# Reading the Interface of a Minibinder on an ArsR Family Regulator

A lone glutamate, the only acidic residue in a patch otherwise rich in arginine, lysine and histidine, is the most distinctive feature of this binding site. The target is an ArsR family transcriptional regulator from Bacillota, a member of a family of DNA-binding repressors. The binder is a small helical protein.

Target sequence: MSSSYDSRLNKERAQIFKILGHPLRLAILDELRNGECCVQDLESRLGAEQSNISRHLSLLKQVGIIDCRKEGLFVYYFMAIPCIGNFFNCVNQVIMKRAENSRELCDKE

Starting design: GNELYRFYSERELKLEAMIVYLEYLEEGADEDRIAEETFKEFKELYADEGIEVDEEELRELAKKMVKIVKKELQ

The structures and the binding effects described here were all computed, and none was measured.

The glutamate is the target's Glu12, flanked by Arg8, Lys11 and Gln15. Further along lie Lys18, Ile19 and His22, and across from them Arg55, His56, Ser58, Leu59, Gln62 and Val63. Most of the starting binder's contacts came from its helix 2. Each design below was compared with the template, meaning the best-ranked design so far, and a design replaced the template only when it was predicted to bind better.

## Helix 2 across Gln15, Gln62 and the histidines

Following methionine in place of Lys14, alanine in place of Leu15 and leucine in place of Glu72, the complex with the target was predicted to be less stable, and the template stayed. Lys14 and Glu72 had each hydrogen-bonded to the target's Gln62, while Leu15 lay against its Gln15. The new pose was too uncertain to show replacement contacts. Two polar partners of Gln62 had become hydrophobic, which may have contributed.

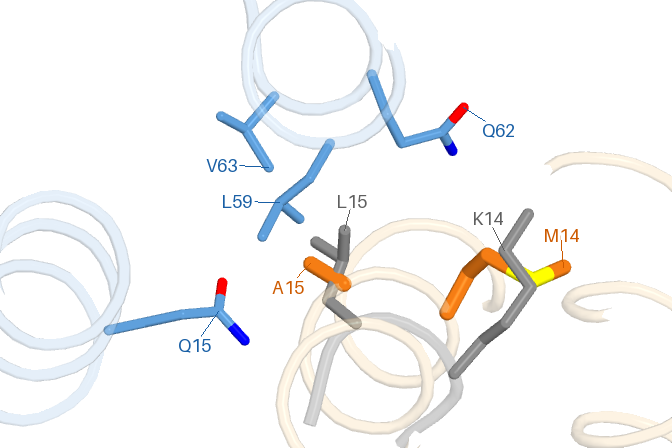
Alanine in place of Leu15 and methionine in place of Lys14 (old side chains gray, new ones orange), near the target's Gln15, Leu59, Gln62 and Val63 (blue). In every panel, a dashed line is a polar contact in that particular model; only those that persist from model to model count as bonds in the text.

Where glutamine in place of Glu16, tyrosine in place of Glu26 and asparagine in place of Glu49 were made, this binder's predicted affinity slipped a long way. The template was kept. Glu16 had paired with the target's Lys18 and hydrogen-bonded to Gln15, Glu26 had hydrogen-bonded to His22 and His56, and Glu49, on helix 3, had paired with Lys11. All three replacements were uncharged, so lost attraction to a basic surface is a plausible cause, though the model gave no reliable view of the new contacts.

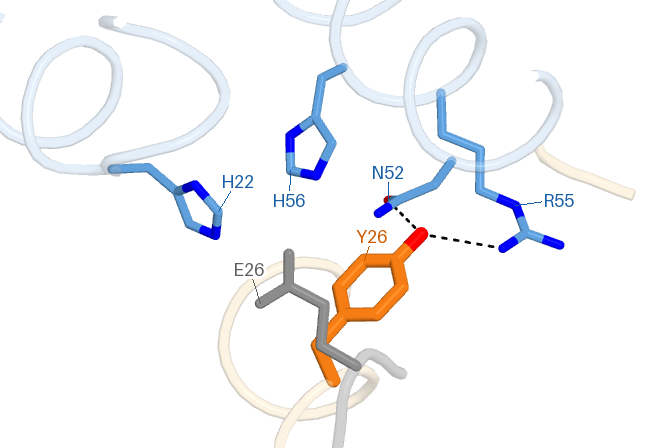
Tyrosine in place of Glu26, near the target's His22, Asn52, Arg55 and His56.

## Position 12 opposite the target's Glu12

Phenylalanine in place of the binder's Glu12, with valine in place of Ile51, was predicted to be favorable for binding, and this design became the template. The old glutamate had paired with the target's Arg8 but sat close to the target's Glu12, a like charge. Phe12 lay against Lys11, Glu12 and Gln15 of the target, and its backbone kept a hydrogen bond to Gln15. Relief of the acid-acid repulsion probably helped. Residue 51, in a loop, had no steady contact before or after. Nearby, the salt bridge to the target's Lys11 passed from Glu49 to Asp48.

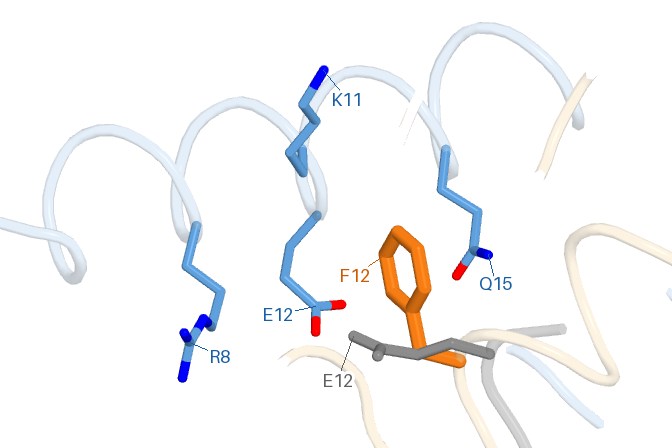
Phenylalanine in place of Glu12, near the target's Arg8, Lys11, Glu12 and Gln15.

Here's my read on aspartate in place of Phe12, asparagine in place of Glu16 and lysine in place of Leu22: probably a large loss in predicted affinity. The template was unchanged. Leu22 had rested on the target's Arg55, His56 and Leu59, where a lysine would bring positive charge toward an arginine. Aspartate likewise returned an acid to the neighborhood of the target's Glu12. Unfavorable charge is therefore a likely factor, but the pose was unreliable and the three effects cannot be separated.

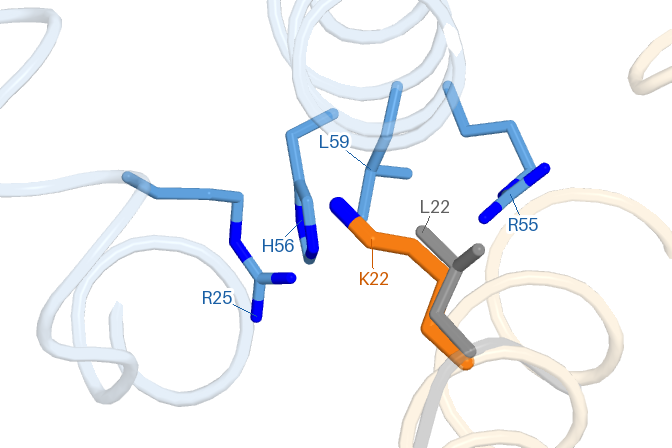
Lysine in place of Leu22, laid onto the earlier design's pose, near the target's Arg25, Arg55, His56 and Leu59.

## The Lys18 edge and the middle of helix 2

Following arginine in place of Tyr8, leucine in place of Glu16 and phenylalanine in place of Leu25, the complex was predicted to be far less stable, so the template stood. Tyr8, in a loop, had covered the target's Lys11, and Leu25 had covered Arg55. Glu16 had held Lys18 by charge and Gln15 by a hydrogen bond. Leucine can do neither, which may account for part of the loss. No dependable new contacts were modelled.

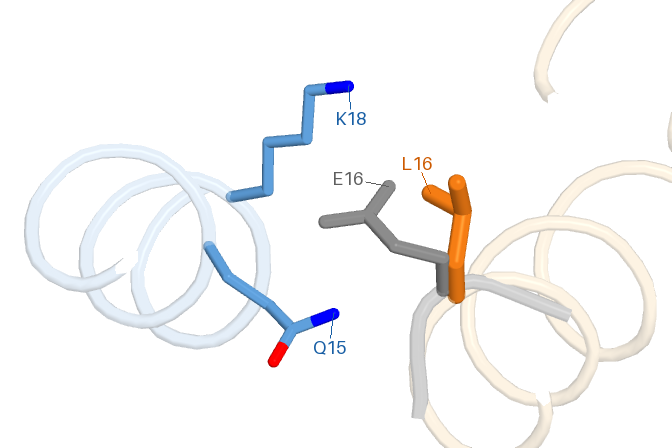
Leucine in place of Glu16, near the target's Gln15 and Lys18.

Where isoleucine in place of Phe12, alanine in place of Ile19 and glutamine in place of Glu26 were made, this binder's affinity was predicted to slip severely, and the template was retained. Ile19 had nestled against the target's Ile19 and Leu59, and alanine offers much less hydrophobic surface. Glu26 had hydrogen-bonded to His22. Lost apolar contact is a reasonable suspicion, but with no trustworthy pose, none of the three mutations can be singled out.

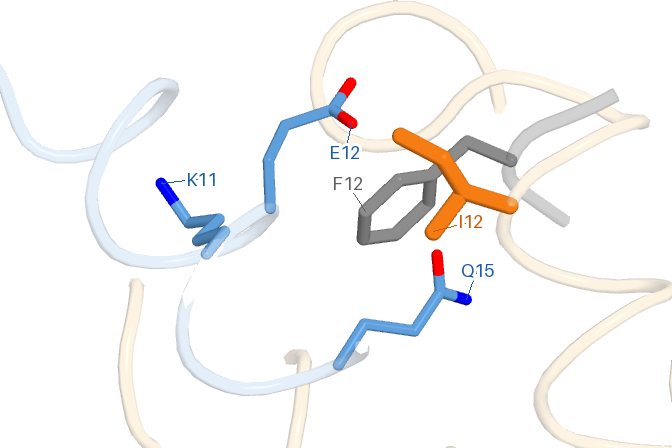
Isoleucine in place of Phe12, near the target's Lys11, Glu12 and Gln15.

Glutamine in place of Tyr8 with phenylalanine in place of Glu16 was predicted to be strongly unfavorable for binding. The template remained in place. The pair removed an aromatic ring from the target's Lys11 and a negative charge from Lys18. An aromatic ring at position 16 cannot replace a salt bridge, which may be why the design fared badly; the model did not settle on a clear arrangement.

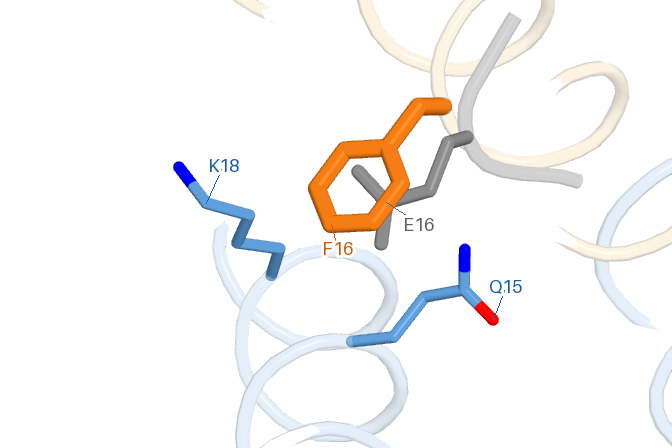
Phenylalanine in place of Glu16, near the target's Gln15 and Lys18.

## Arg8, Ser58 and Gln62 at the outer helices

Here's my read on glutamate in place of Phe7, isoleucine in place of Val20 and alanine in place of Val69: probably a gain in predicted affinity, and the design became the template. Residue 7, on helix 1, only grazed the target's Arg8 both before and after, and residues 20 and 69 made no steady contact. Elsewhere, the backbone of Glu72 gained a hydrogen bond to Ser58, while Met18 lost its contact there. An acid near Arg8 is sensible chemistry, but the contacts do not really explain the gain.

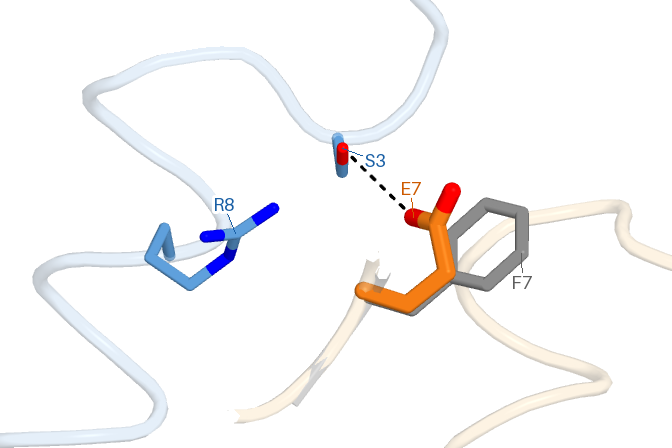
Glutamate in place of Phe7, near the target's Ser3 and Arg8.

Following leucine in place of Lys43 and tyrosine in place of Glu72, the complex was predicted to be about equally stable, and the template was kept. Residue 43, on helix 3, touched nothing steadily in either form. On helix 4, Tyr72 kept the backbone hydrogen bond to the target's Ser58 and exchanged the glutamate's hydrogen bond to Gln62 for contact across its ring. One interaction seems to have made up for the other.

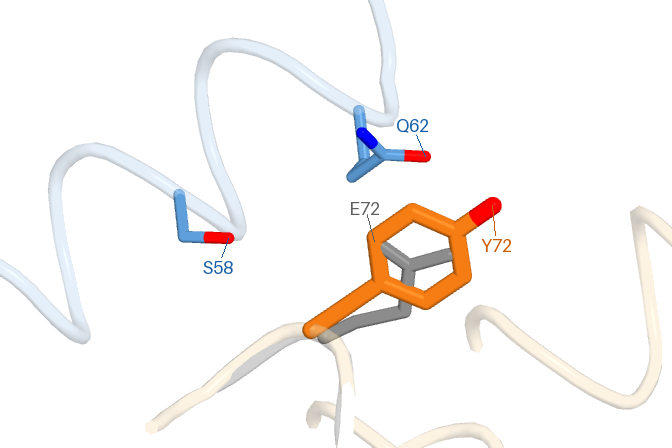
Tyrosine in place of Glu72, in the design that also changed Lys43, near the target's Ser58 and Gln62.

Where tyrosine in place of Arg6, phenylalanine in place of Arg11 and serine in place of Glu26 were made, this binder's affinity was predicted to slip, and the template held. Arg11 had reached the backbone of the target's Gln62 with a side-chain hydrogen bond; phenylalanine merely skimmed that residue. Glu26 had engaged His22 and His56, and serine had no steady contact. Arg6 had only brushed Arg8. Lost polar contacts are the likeliest reason.

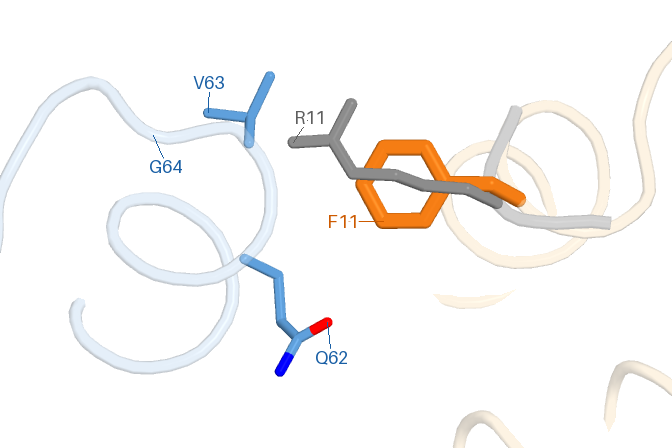
Phenylalanine in place of Arg11, near the target's Gln62, Val63 and Gly64.

Serine in place of Gly1, lysine in place of Glu27 and tyrosine in place of Glu72 were together predicted to be favorable for binding, and the design became the template. Residues 1 and 27 had no steady contact in either form. Tyr72 again kept its backbone bond to Ser58 and covered Gln62. Glu7 and Glu49 now paired with the target's Arg8, and Arg11 hydrogen-bonded to the backbone of Val63. These added polar contacts fit the gain, but which mutation brought them about is unclear.

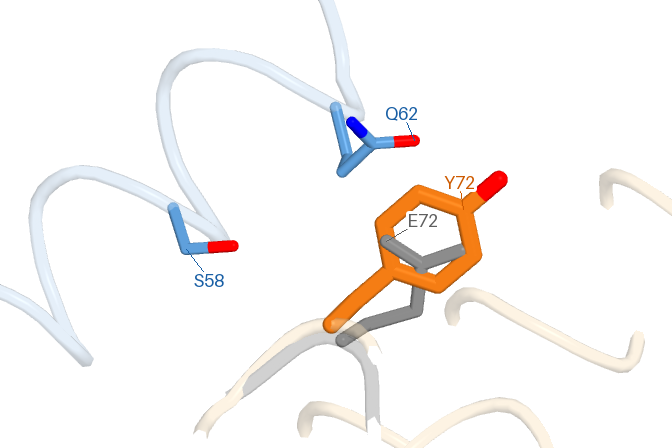
Tyrosine in place of Glu72, in the design that also changed Gly1 and Glu27, near the target's Ser58 and Gln62.

## Arg55, the histidines and helix 3

Here's my read on alanine in place of Glu26, aspartate in place of Tyr72 and glutamine in place of Leu73: probably a large loss in predicted affinity. The template stayed. Alanine lost every steady contact with the target's His22 and His56, and Asp72 only skimmed Ser58 and Gln62. Gln73 still lay against Arg55. Glu49 gained a hydrogen bond to Ser7, while Asp48 lost contact with Lys11. The lost contacts at positions 26 and 72 probably outweighed that gain.

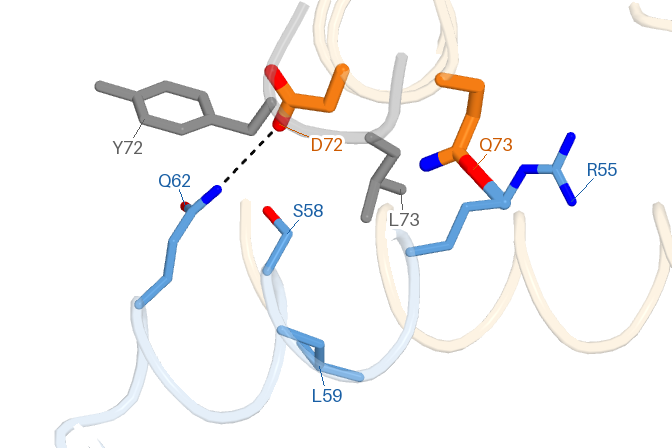
Aspartate in place of Tyr72 and glutamine in place of Leu73, near the target's Arg55, Ser58, Leu59 and Gln62.

Following glutamate in place of Leu25, tryptophan in place of Leu45 and tryptophan in place of Glu49, the complex was predicted to be far less stable, and the template was unchanged. Glu25 did form a salt bridge with the target's Arg55, and Trp45 still covered Lys11. Trp49, however, gave up the salt bridge with Arg8 for contact with Ser7. Glu16, Leu22 and Glu26 also lost contacts, so the new salt bridge probably did not repay the wider disturbance.

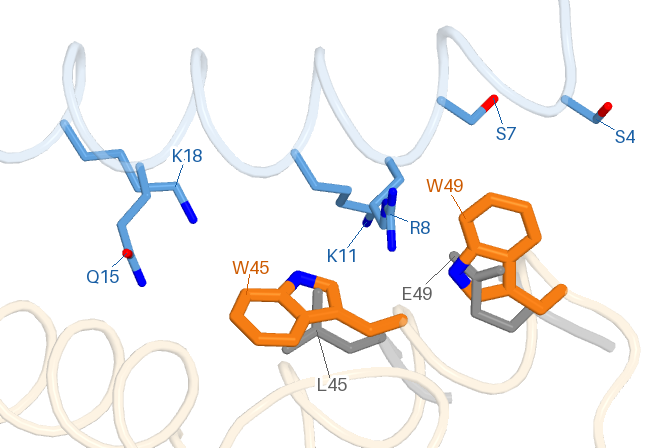
Tryptophan in place of Glu49 and of Leu45, near the target's Ser4, Ser7, Arg8, Lys11, Gln15 and Lys18.

## Returning to Phe12 and Glu7

Where leucine in place of Phe12, asparagine in place of Leu15 and phenylalanine in place of Leu22 were made, this binder's affinity was predicted to slip greatly. The template was retained. Leu15 had rested on the target's Gln15, Gln62 and Val63, and polar asparagine is a poor match for the valine. That may be one cause among several, since the pose was too doubtful to interpret.

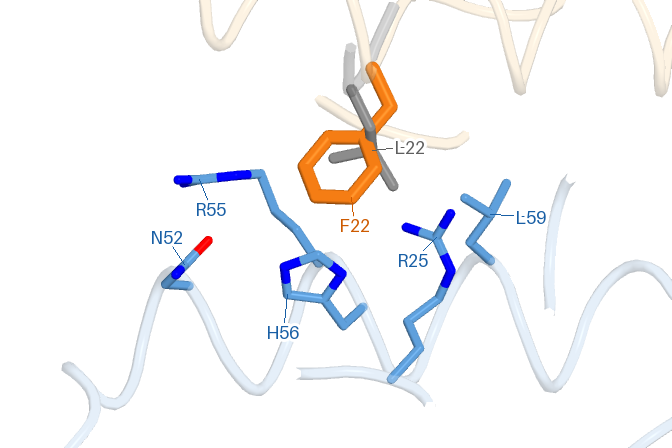
Phenylalanine in place of Leu22, near the target's Arg25, Asn52, Arg55, His56 and Leu59.

Tyrosine in place of Glu7 with leucine in place of Phe12 was predicted to be unfavorable for binding, and the template stood. Leu12 kept the backbone hydrogen bond to the target's Gln15 but covered only Glu12, no longer reaching Lys11. Tyr7 lost the salt bridge with Arg8. The smaller side chain and the missing charge are both plausible contributors.

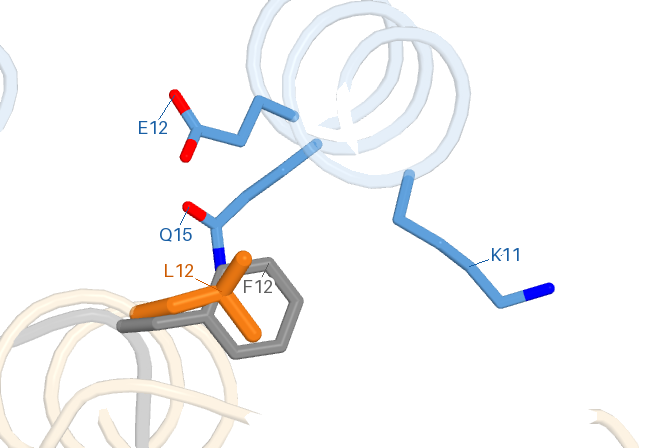
Leucine in place of Phe12, near the target's Lys11, Glu12 and Gln15.

Here's my read on leucine in place of Glu7, glutamate in place of Phe12 and valine in place of Tyr72: probably a large loss in predicted affinity. The template was kept. Glu12 paired with the target's Arg8 but again faced the target's Glu12, a repulsion that probably hurt. Leu7 had only a backbone hydrogen bond to Arg8, and Val72 lost the one to Ser58.

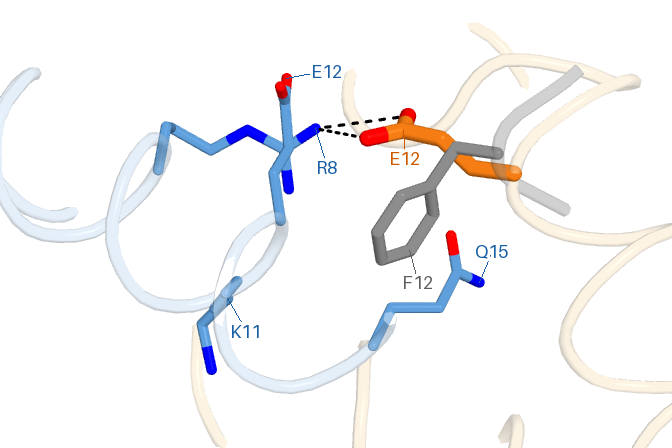
Glutamate in place of Phe12, near the target's Arg8, Lys11, Glu12 and Gln15.

## Ile19, Lys18 and the hydrophobic seam

Following serine in place of Ile19, isoleucine in place of Leu45 and lysine in place of Leu73, the complex was predicted to be far less stable, and the template remained. Ile19 had lain against the target's Lys18, Ile19 and Leu59, a largely apolar setting that suits serine poorly. Lys73 would also have put positive charge near Arg55. Either could have contributed, but no firm pose emerged.

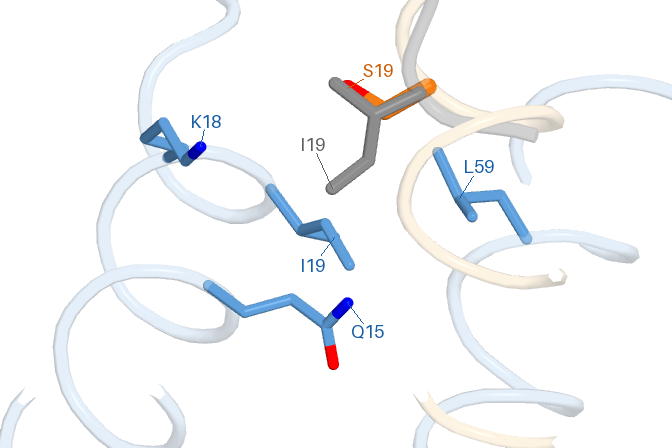
Serine in place of Ile19, near the target's Gln15, Lys18, Ile19 and Leu59.

Where tryptophan in place of Glu16, phenylalanine in place of Met18 and glutamine in place of Glu41 were made, this binder's affinity was predicted to slip far, and the template was not replaced. Glu16 and Glu41 had both paired with the target's Lys18, and Met18 had covered Leu59 and Gln62. Losing both acids probably left Lys18 without a charged partner, though the model could not confirm it.

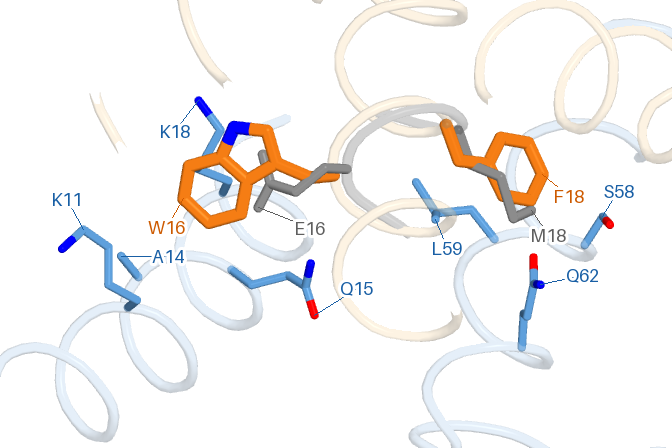
Phenylalanine in place of Met18 and tryptophan in place of Glu16, near the target's Lys11, Ala14, Gln15, Lys18, Ser58, Leu59 and Gln62.

The best design overall was therefore the one that introduced Ser1, Lys27 and Tyr72, on top of the earlier Glu7, Phe12, Ile20, Val51 and Ala69. It was predicted to bind far better than the starting design, through a confidently modelled interface.

Final design: SNELYREYSERFLKLEAMIIYLEYLEKGADEDRIAEETFKEFKELYADEGVEVDEEELRELAKKMVKIAKKYLQ

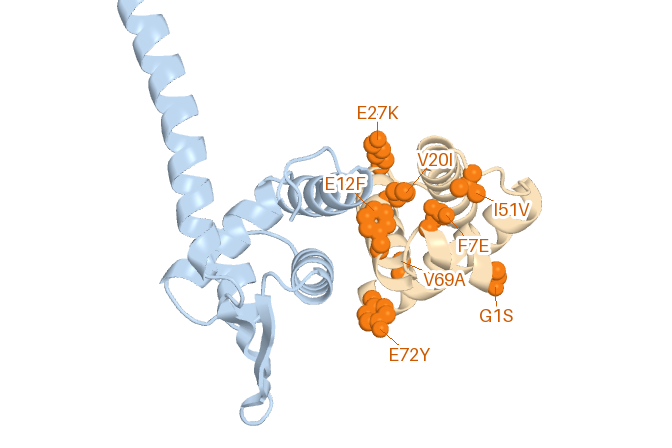
The whole final complex, with the target in pale blue, the binder in pale orange and the side chains that differ from the start as orange spheres.

## What this target wants from a binder

The predictions favor a helix 2 with an apolar seam and charged flanks. Leu15, Met18, Ile19, Leu22 and Leu25 meet the target's Ile19, Arg55, Leu59 and Val63, among others. Every replacement tried in this seam came with a predicted loss, though always alongside other mutations.

Position 12 favors phenylalanine, which spans the target's Lys11, Glu12 and Gln15. Leucine, isoleucine, aspartate and glutamate all appeared in weaker predicted designs, and an acid there faces the target's Glu12.

The basic residues call for acids placed beside them: Glu16 and Glu41 for Lys18, Asp48 for Lys11, and Glu7 and Glu49 for Arg8. Position 16 looks especially strict, since amides, leucine and aromatics all accompanied large predicted losses. Glu26 suits the two histidines, and Arg11 and Lys14 supply hydrogen bonds near Gln62 and Val63.

On helix 4, Tyr72 suits Ser58 and Gln62, although glutamate looked about as good in one comparison. Leu73 covers Arg55.

The predictions advise against acids opposite Glu12, added positive charge near Arg55, and neutral residues where an acid meets a lysine or arginine. How far each mutation matters alone remains open, as does the role of the changed residues that make no steady contact.